# Reading an antibody interface with a DUF4406 protein

The surface this antibody covers has an exposed hydrophobic helix near the target's C-terminus, a neighbouring strand and loop, and a largely polar N-terminal stretch. The target is a DUF4406 domain-containing protein from Ileibacterium valens, and the binder is an Fv. Every structure and outcome here is a computed prediction, and none comes from an assay.

Target sequence: MNDSIKTNSYKQEGRSMKKNSMVYVASPLRGDIEGNLEKAKDYCRFVSFLGYIPICPHLFFTTFLNDEIEEERNRGICFGLNLLKKCEEIWVFGEQISEGMKEEIKLAEILDLPIQYFPEINREFVESIYELISR

Starting binder: VH: DVQLQQSGAELVRPGASVKLSCKASGYDFTLFWMHWVKQTPVHGLEWIGAIYPYDGKTAYSQKFKGKATKTADKSSSTAYMELRSLTSEDSAVYYCTITIPGQDALFYWGQGTLVTVSS VL: DIVMTQSPKSMSMSVGERVTLSCKASENIDSFLSWYQQKPEQSPKLLIYGASTRFTGVPDRFTGSGSATDFTLTLSSVQAEDLADYYCGQFFSDPITFGAGTKLELK

Structure prediction before any mutation:
């Protein structure tokens, strides 16, 4: 039973991962694209300081795929969902859940992947976490 | 620096309720699960449960459901635990303690609050 | 619930001795085990998490090892300030559970 550990406890929501596990980072893109990409960098930095590998598809794919072109957007979405299948957990950042994020969460529920929710975080918070761990 | 400052010792009668507090500083209170742990000489360390202050999600040890209620006040960065229908079995030191997101340990602990239930 | 069994219950030793404390889980908990030190009239303090990762500020003489069900905490050379109760705790599944502890005392 590959999903026998599923529970309603806080542990199954992202607290039982080994170091170097891949964590899918779900966050908004559309709207303030440049601002949202800067926030996504902070989310990935947070994940990395905890000893996990951040997988943030829109942060990576937007460097060479144009989200304004339908085929390229769909390719990026498809690649992202396939990467999600390889991750141990999905971490969702921000109060507002975009349509793209809803698709990521829906797939995670189908796959019984643990889902952890966070508010929007900034660089100051990320550095404070690093200080707590590295002291 | 991370600090968890707990309320002072309580001397209470059986059947009463008590509300313990844990005031956090030095980190973002809303983003860390806050745990409560009971310690007695007989039973050692016992996990009561946890609360995620960002959205109020809770987890309880089945043993403490109905006995303990956890809340969090984001504006004052303070977590609370109410113990109801007190008996001598509830006499203990109670700690608040936090996990760092994504990590599996209790990283920082409050100083503890002694609760004595005296008939 | 996962039962954590610590041994020995207590031990007496001289400064400079090597100490090995045992913690056994009633089922496989992978490496989701942590060690805590509690000195008299103090709260517990984290020493080791993830079975073998030292928390910041913990001296090198403390080493955690093991996986699955059998775990050890080793002090390579005990110092006077290491006299305390030592607890293991598992974070694999709810409820979080702890061992009964091992007391280190001076001869």
């Amino acid at each position: 039973m590959n999903d026998s550990i599923k529970t309603n406890s806080y542990k199954q929501e992202g607290r039982s991962m080994k170091k170097n596990s891949m964590v899918y980072v779900a966050s908004p893109l559309r709207g303030d694209i440049e601002g949202n990409l800067e926030k996504a960098k902070d989310y990935c930095r947070f994940v990395s300081f905890l000893g996990y590998i951040p997988i943030c598809p829109h942060l990576f794919f937007t460097t060479f795929l144009n989200d304004e072109i339908e085929e390229e957007r769909n390719r990026g979405i498809c690649f992202g969902l396939n990467l999600l299948k390889k991750c141990e957990e999905i971490w969702v950042f921000g109060e507002q859940i975009s349509e793209g994020m809803k698709e990521e969460i829906k797939l995670a529920e189908i796959l019984d992947l643990p889902i952890q929710y966070f508010p929007e975080i900034n660089r100051e918070f990320v550095e404070s976490i690093y200080e707590l761990i590295s002291r | 620096d991370v600090q968890l400052q707990q309320s002072g010792a309580e001397l209470v009668r059986p059947g009463a309720s008590v509300k313990l507090s844990c005031k956090a500083s030095g980190y973002d209170f809303t983003l860390f699960w806050m745990h409560w742990v009971k310690q007695t000489p007989v039973h050692g360390l016992e996990w009561i449960g946890a609360i995620y202050p960002y959205d109020g999600k809770t987890a309880y040890s089945q043993k403490f459901k109905g006995k303990a209620t956890k809340t969090a006040d984001k504006s004052s960065s303070t977590a609370y635990m109410e113990l109801r229908s007190l008996t001598s079995e509830d006499s203990a030191v109670y700690y608040c303690t936090i996990t760092i997101p994504g990590q599996d340990a209790l990283f920082y602990w409050g100083q503890g609050t002694l609760v004595t239930v005296s008939s | 619930d996962i039962v954590m069994t610590q041994s020995p219950k207590s031990m007496s030793m001289s400064v400079g001795e090597r100490v090995t404390l045992s913690c056994k889980a009633s089922e496989n908990i992978d490496s989701f085990l942590s060690w805590y030190q509690q000195k008299p009239e103090q709260s517990p303090k984290l020493l080791i998490y993830g079975a073998s990762t030292r928390f910041t500020g913990v001296p090198d003489r403390f080493t955690g090892s093991g996986s699955a069900t059998d775990f050890t905490l080793t002090l390579s050379s005990v110092q006077a300030e290491d006299l305390a109760d030592y607890y293991c705790g598992q974070f694999f599944s709810d409820p979080i559970t702890f061992g009964a502890g091992t007391k280190l005392e001076l001869k």

Binder residues are labelled heavy or light and numbered sequentially along each chain, not by an antibody scheme. Each step is made from, and compared with, the template: the best design so far.

## Step 1

Problem: What follows from heavy p.Phe32His + p.Gln103Arg, in CDR-H1 and CDR-H3?

Solution: Predicted binding is reduced, so the template stays. Heavy Phe32 rests against target Phe125, Ile129 and Leu132, while heavy Gln103 hydrogen-bonds to target Lys19 and the Leu50 backbone. The variant cannot be placed reliably. Added polarity beside the helix or positive charge near the lysine could be responsible.

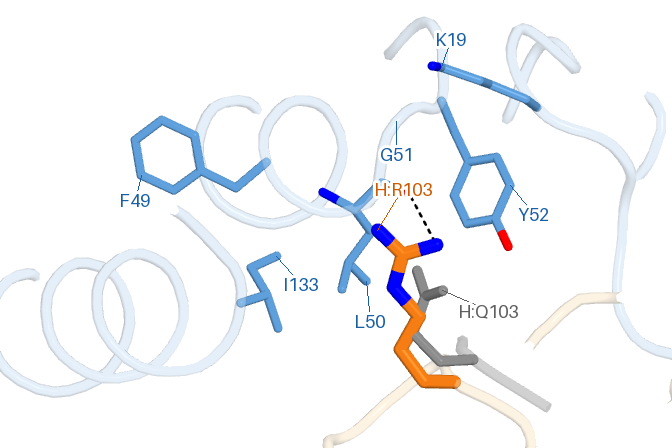
Heavy p.Gln103Arg near target Lys19 and Leu50, with the old side chain gray, the new one orange and target residues blue. Dashes in these pictures mark polar contacts in a single prediction; the discussion ignores those that don't recur across predictions.

## Step 2

Problem: How does heavy p.Tyr52Leu + light p.Asp94Leu, in CDR-H2 and CDR-L3, fare?

Solution: The pair is predicted to be harmful and is dropped. Heavy Tyr52 hydrogen-bonds to the target Tyr117 backbone; light Asp94 bonds to target Ser9 and touches Tyr10. Leucine side chains can make neither bond, but the variant's position is uncertain and neither substitution can be singled out.

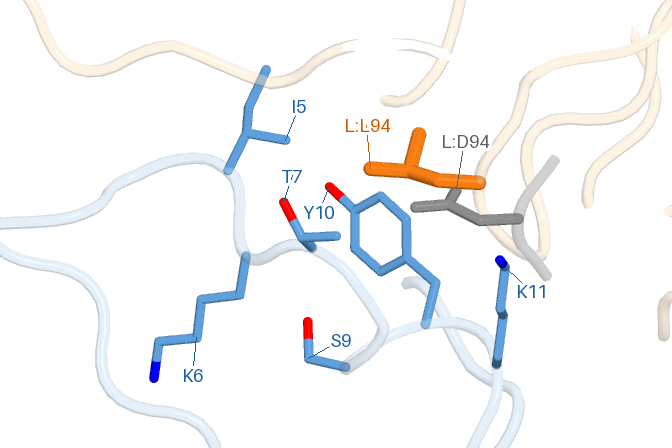
Light p.Asp94Leu beside target Ser9 and Tyr10.

## Step 3

Problem: What does heavy p.Phe32Arg do alone in CDR-H1?

Solution: The modelled interface deteriorates, and the template stands. A charged side chain replaces the ring lying against target Phe125, Ile129 and Leu132, and no dependable binding arrangement emerges. Together with the histidine in step 1, this suggests that the patch prefers a nonpolar partner.

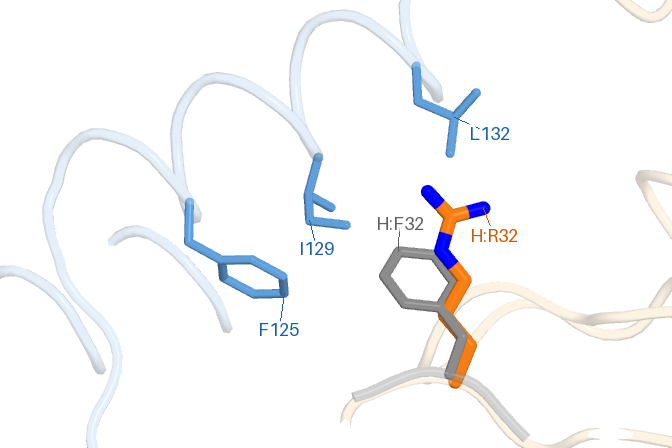
Heavy p.Phe32Arg beside target Phe125, Ile129 and Leu132.

## Step 4

Problem: What is the effect of heavy p.Tyr54Gln in CDR-H2?

Solution: It reduces predicted binding and is discarded. Heavy Tyr54 hydrogen-bonds to target Glu95 and lies against Glu95, Phe118 and Pro119. Glutamine can still form hydrogen bonds, yet the variant has no reliable placement, so the missing aromatic surface is the likelier cause.

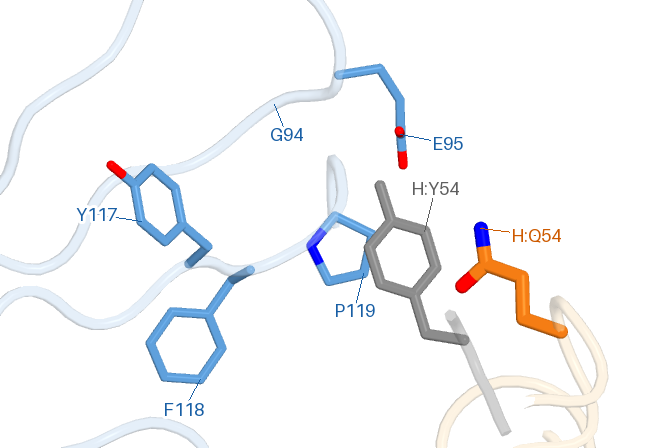
Heavy p.Tyr54Gln near target Glu95, Phe118 and Pro119.

## Step 5

Problem: How does light p.Phe32His, in CDR-L1, affect the design?

Solution: Predicted binding is improved, making this the template. Light Phe32 touches target Ser16; histidine reaches Met17 as well. Light Asp30 settles against target Lys18, while light Thr56 loses its bond to the target Arg135 backbone. A smaller, polar ring may suit this largely polar loop.

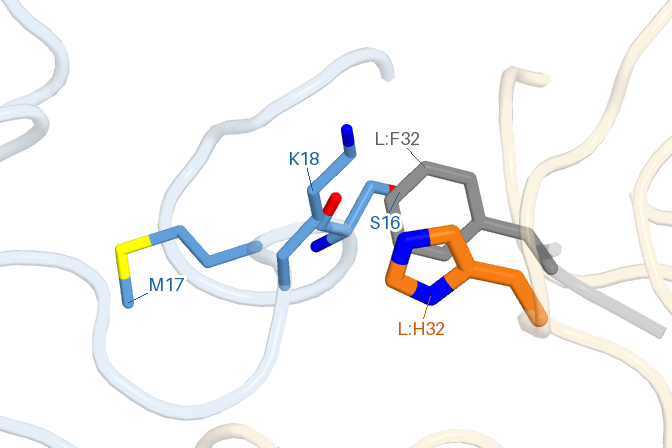
Light p.Phe32His beside target Ser16, Met17 and Lys18.

## Step 6

Problem: What comes of heavy p.Trp33Asp + light p.Asp30Trp + light p.His32Tyr, in CDR-H1 and CDR-L1?

Solution: The modelled interface deteriorates sharply, and the set is rejected. In the template, heavy Trp33 only grazes target Gln116, light Asp30 meets target Lys18, and light His32 meets target Ser16 and Met17. The variant's placement is unresolved. Larger rings may crowd the loop, or losing heavy Trp33 may unsettle the antibody itself.

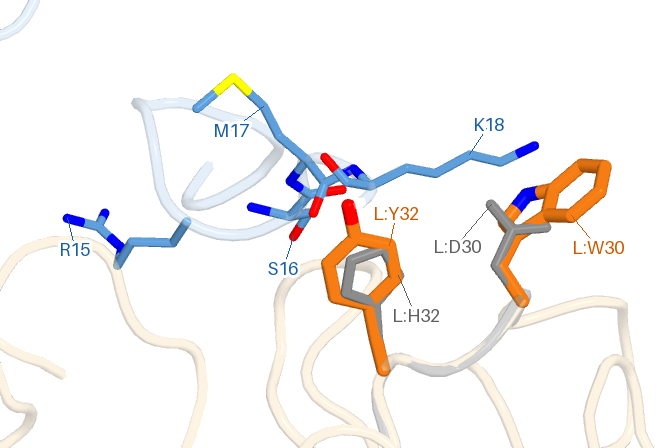
Light p.His32Tyr + p.Asp30Trp near target Ser16, Met17 and Lys18, with the variant laid onto the template's pose.

## Step 7

Problem: What happens with heavy p.Gln103Arg + light p.Asp94Gly, in CDR-H3 and CDR-L3?

Solution: This combination is predicted to be harmful, leaving the template in place. Heavy Gln103 touches target Leu50 and bonds to its backbone; light Asp94 touches target Ser9 and bonds to the Tyr10 backbone. No trustworthy complex results. Heavy Arg103 also appears in step 1, which makes it a suspect, though neither step isolates it.

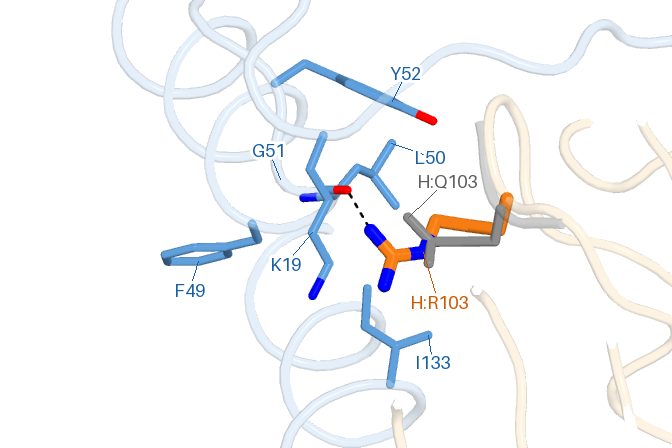
Heavy p.Gln103Arg near target Lys19, Leu50 and Ile133.

## Step 8

Problem: How does the design respond to heavy p.Leu31Asp + p.Gly102Gln, in CDR-H1 and CDR-H3?

Solution: Predicted binding is greatly reduced, and neither substitution is kept. Heavy Leu31 nestles among target Pro119, Ile121 and Phe125, and the heavy Gly102 backbone bonds to target Tyr52. The variant cannot be positioned with confidence. Aspartate would put charge in a hydrophobic recess, and glutamine may not fit where glycine does.

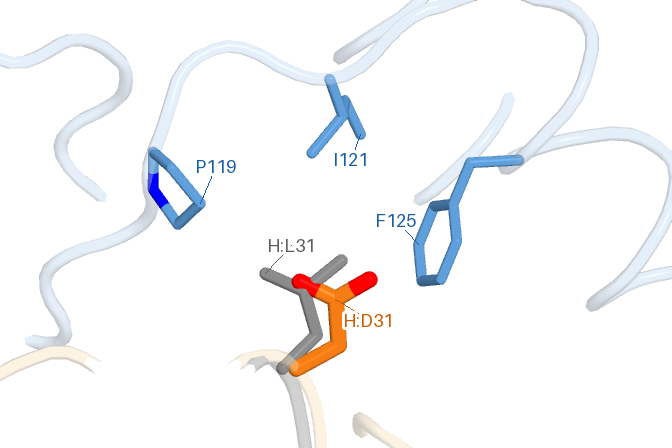
Heavy p.Leu31Asp near target Pro119, Ile121 and Phe125, with the variant laid onto the template's pose.

## Step 9

Problem: What does heavy p.Tyr54Phe + p.Gln103Phe do in CDR-H2 and CDR-H3?

Solution: The modelled interface improves, and both substitutions enter the template. Heavy Phe54 gives up the bond to target Glu95 but still lies against Glu95, Tyr117, Phe118 and Pro119. Heavy Phe103 keeps touching target Leu50, trading the backbone bond for contact with Ile133. Nearby, heavy Ile100 shifts from target Leu132 to Phe46 and Ile129. Hydrophobic coverage seems to outweigh the lost bonds, although the credit cannot be divided.

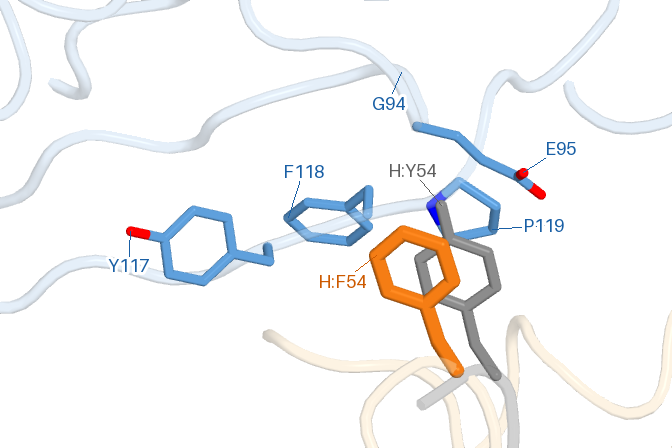
Heavy p.Tyr54Phe beside target Glu95, Tyr117, Phe118 and Pro119.

## Step 10

Problem: What results from heavy p.His35Gln + p.Gly102Ile, in CDR-H1 and CDR-H3?

Solution: The pair is predicted to be very harmful and is set aside. Heavy His35 contacts target Tyr10, while heavy Gly102 just brushes target Leu50, Tyr52 and Trp91. The variant finds no convincing position. As in step 8, there may be little room for a side chain at heavy 102, but each replacement comes with another substitution.

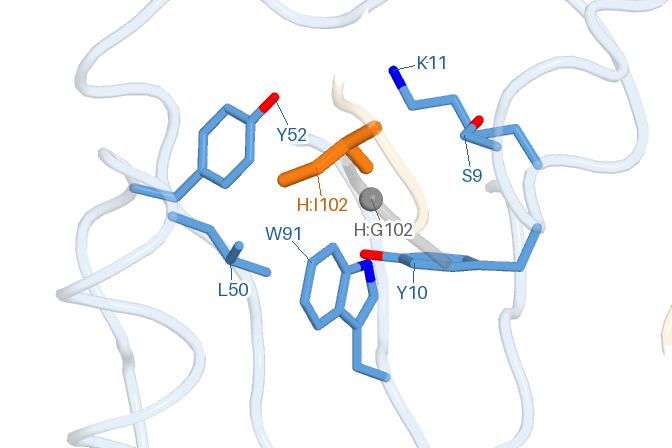
Heavy p.Gly102Ile near target Leu50, Tyr52 and Trp91.

## Step 11

Problem: How does heavy p.Leu31Tyr + p.Tyr108Arg, in CDR-H1 and CDR-H3, perform?

Solution: It is predicted to be helpful and becomes the template. Heavy Tyr31 keeps leucine's contacts with target Pro119, Ile121 and Phe125 and adds a hydrogen bond to the Asn122 backbone. Heavy Arg108 hardly reaches target Leu132, which tyrosine rested against. Heavy Thr99 and Asp104 gain bonds to target Tyr10. A hydrophobic ring with a polar tip plausibly suits heavy 31, though it is not tested alone.

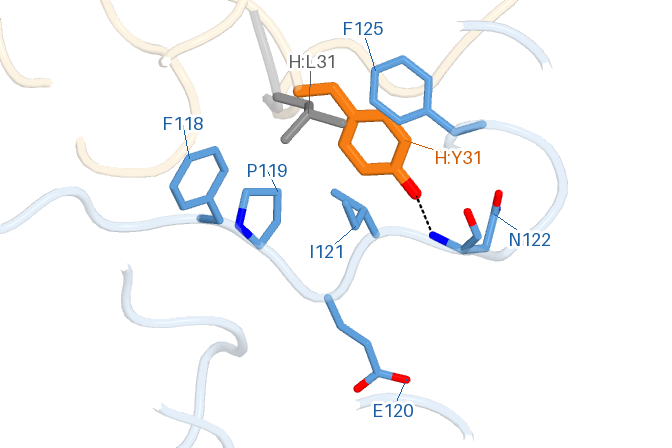
Heavy p.Leu31Tyr among target Pro119, Ile121, Asn122 and Phe125.

## Step 12

Problem: What is the outcome of heavy p.Tyr31Leu + p.Tyr52Phe, in CDR-H1 and CDR-H2?

Solution: Predicted binding is reduced, so both tyrosines stay. Heavy Leu31 holds the hydrophobic contacts but loses the bond to the target Asn122 backbone. Heavy Phe52 loses the bond to the target Tyr117 backbone and only skims that residue. One or both hydroxyls probably matter, consistent with steps 2 and 11.

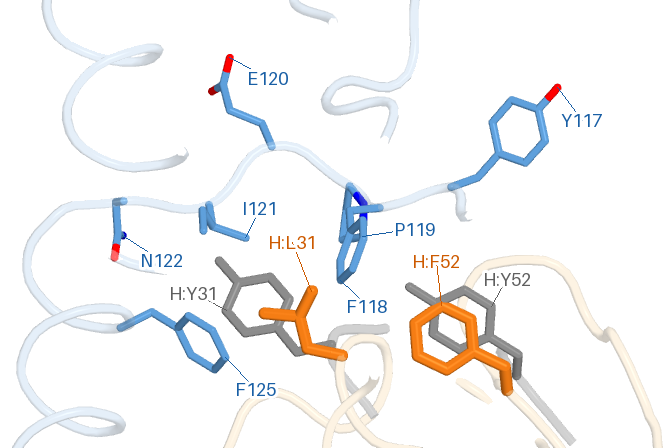
Heavy p.Tyr31Leu + p.Tyr52Phe near target Tyr117, Asn122 and Phe125.

## Step 13

Problem: What does light p.Ile96Thr do in CDR-L3?

Solution: Predicted binding is essentially unchanged, and the template is retained. Light Thr96 hydrogen-bonds to target Tyr10, which isoleucine simply touched, but heavy Thr99 and Asp104 lose their bonds to that tyrosine. The gains and losses may cancel.

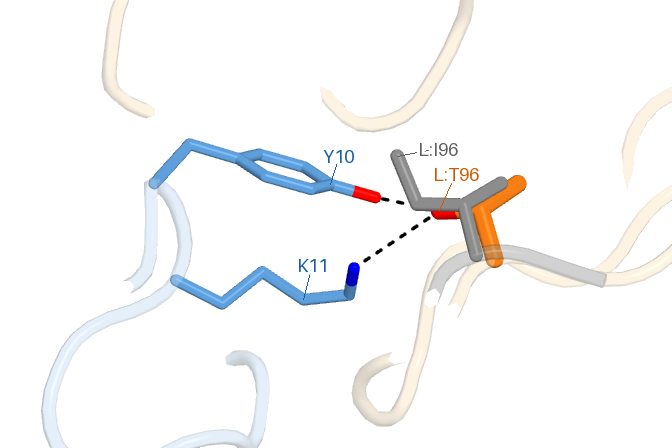
Light p.Ile96Thr beside target Tyr10 and Lys11.

## Step 14

Problem: What follows from heavy p.Met34Val + p.Ala59Lys (CDR-H1, CDR-H2) with light p.Ser31Asn + p.Thr56Tyr (CDR-L1, CDR-L2)?

Solution: The modelled interface improves, and the whole set is carried forward. Light Tyr56 keeps threonine's contact with target Leu132 and adds a backbone-to-backbone bond. Heavy 34 and light 31 have no lasting target contact before or after. Heavy Lys59 lacks alanine's contacts with target Ser9 and Tyr10, and heavy Trp33, His35 and Thr99 also release Tyr10. That tyrosine appears dispensable, but the source of the gain is unclear.

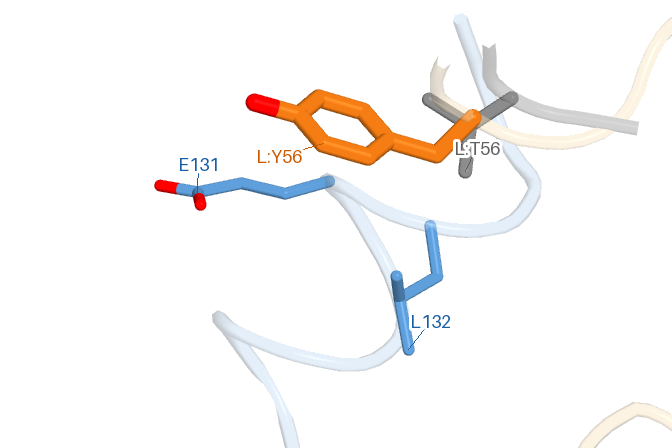
Light p.Thr56Tyr beside target Glu131 and Leu132.

## Step 15

Problem: How does light p.Asn31Ser + p.Tyr49Lys + p.Phe55Leu, in CDR-L1, the framework and CDR-L2, fare?

Solution: Predicted binding is improved, giving a new template. Light 31 returns to serine, still without steady contact. Light Lys49 touches target Ile133 but lacks tyrosine's bond to its backbone, and light Leu55 meets target Leu132 as phenylalanine did. Heavy Phe103 now reaches target Leu132, and light Asp30 forms a salt bridge with target Lys18. Slimmer side chains may let the helix settle, though the contacts do not establish this.

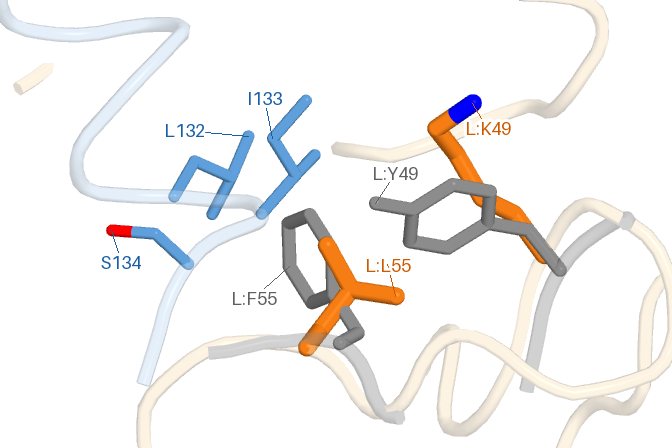
Light p.Phe55Leu + p.Tyr49Lys beside target Leu132 and Ile133.

## Step 16

Problem: What does light p.Asp94Gly do alone in CDR-L3?

Solution: It is predicted to be harmless but no help, and is not adopted. Aspartate and glycine both make only glancing contact with target Gly14. Because light Asp94 no longer holds target Ser9 and Tyr10, this result cannot clear the same substitution in step 7.

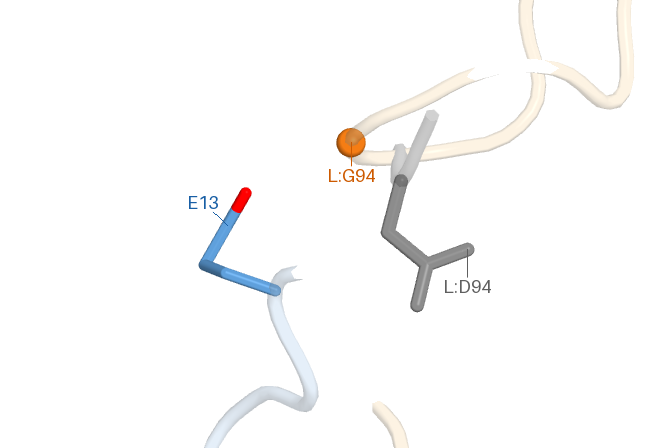
Light p.Asp94Gly near target Glu13, with the template laid onto the variant's pose.

## Step 17

Problem: What comes of heavy p.Tyr27Ile + light p.Tyr56Asn, in CDR-H1 and CDR-L2?

Solution: Predicted binding stays about the same, as does the template. Heavy Ile27 still touches target Phe125 but loses tyrosine's bond to Ser128, and heavy Tyr31 loses its bonds to target Asn122. Light Asn56 preserves the contacts with target Leu132 and adds a bond to the Glu131 backbone. These changes may offset one another, and light 56 apparently needs no ring.

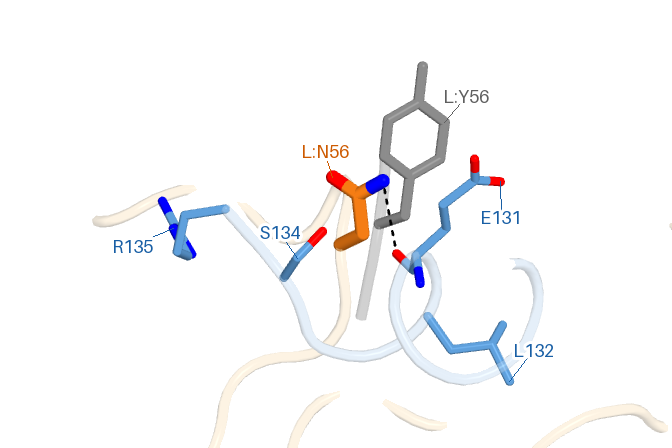
Light p.Tyr56Asn beside target Glu131 and Leu132.

## The resulting design

The best design is the template from step 15, with a confidently modelled interface and predicted binding far better than at the start. It carries heavy p.Leu31Tyr + p.Met34Val + p.Tyr54Phe + p.Ala59Lys + p.Gln103Phe + p.Tyr108Arg and light p.Phe32His + p.Tyr49Lys + p.Phe55Leu + p.Thr56Tyr.

Final binder: VH: DVQLQQSGAELVRPGASVKLSCKASGYDFTYFWVHWVKQTPVHGLEWIGAIYPFDGKTKYSQKFKGKATKTADKSSSTAYMELRSLTSEDSAVYYCTITIPGFDALFRWGQGTLVTVSS VL: DIVMTQSPKSMSMSVGERVTLSCKASENIDSHLSWYQQKPEQSPKLLIKGASTRLYGVPDRFTGSGSATDFTLTLSSVQAEDLADYYCGQFFSDPITFGAGTKLELK

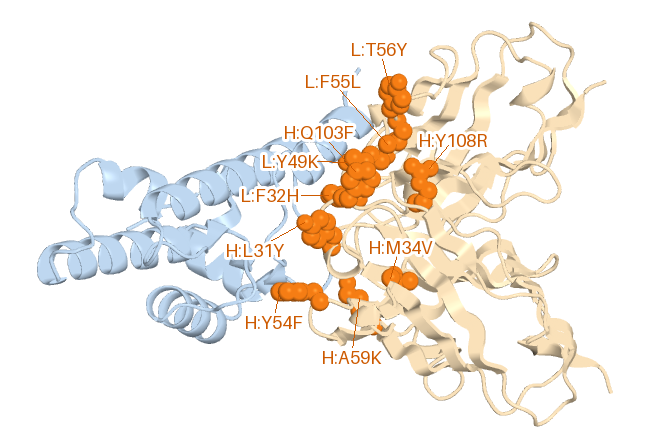
The whole final complex, with the target pale blue, the binder pale orange and side chains that differ from the start as orange spheres.

## What this target wants

The predictions favor hydrophobic coverage of target Phe125, Ile129, Leu132 and Ile133, supplied by heavy Phe32, Ile100, Phe103 and Phe107 and light Leu55. Beside the helix, they favor rings: heavy Phe54 against target Phe118 and Pro119, with no hydroxyl required, and heavy Tyr31 and Tyr52, whose hydroxyls reach target Asn122 and the Tyr117 backbone.

At the polar edge, they favor light His32 against target Ser16 and Met17. Acidic light Glu27, Asp30 and Asp60 pair with target Arg15, Lys18 and Arg135, respectively, though their individual value is untested. Contact with target Tyr10 appears optional.

The predictions argue against arginine at heavy 32 and glutamine at heavy 54. On weaker evidence from combined substitutions, they also discourage charge at heavy 31 or 103 and bulky replacements for heavy Gly102.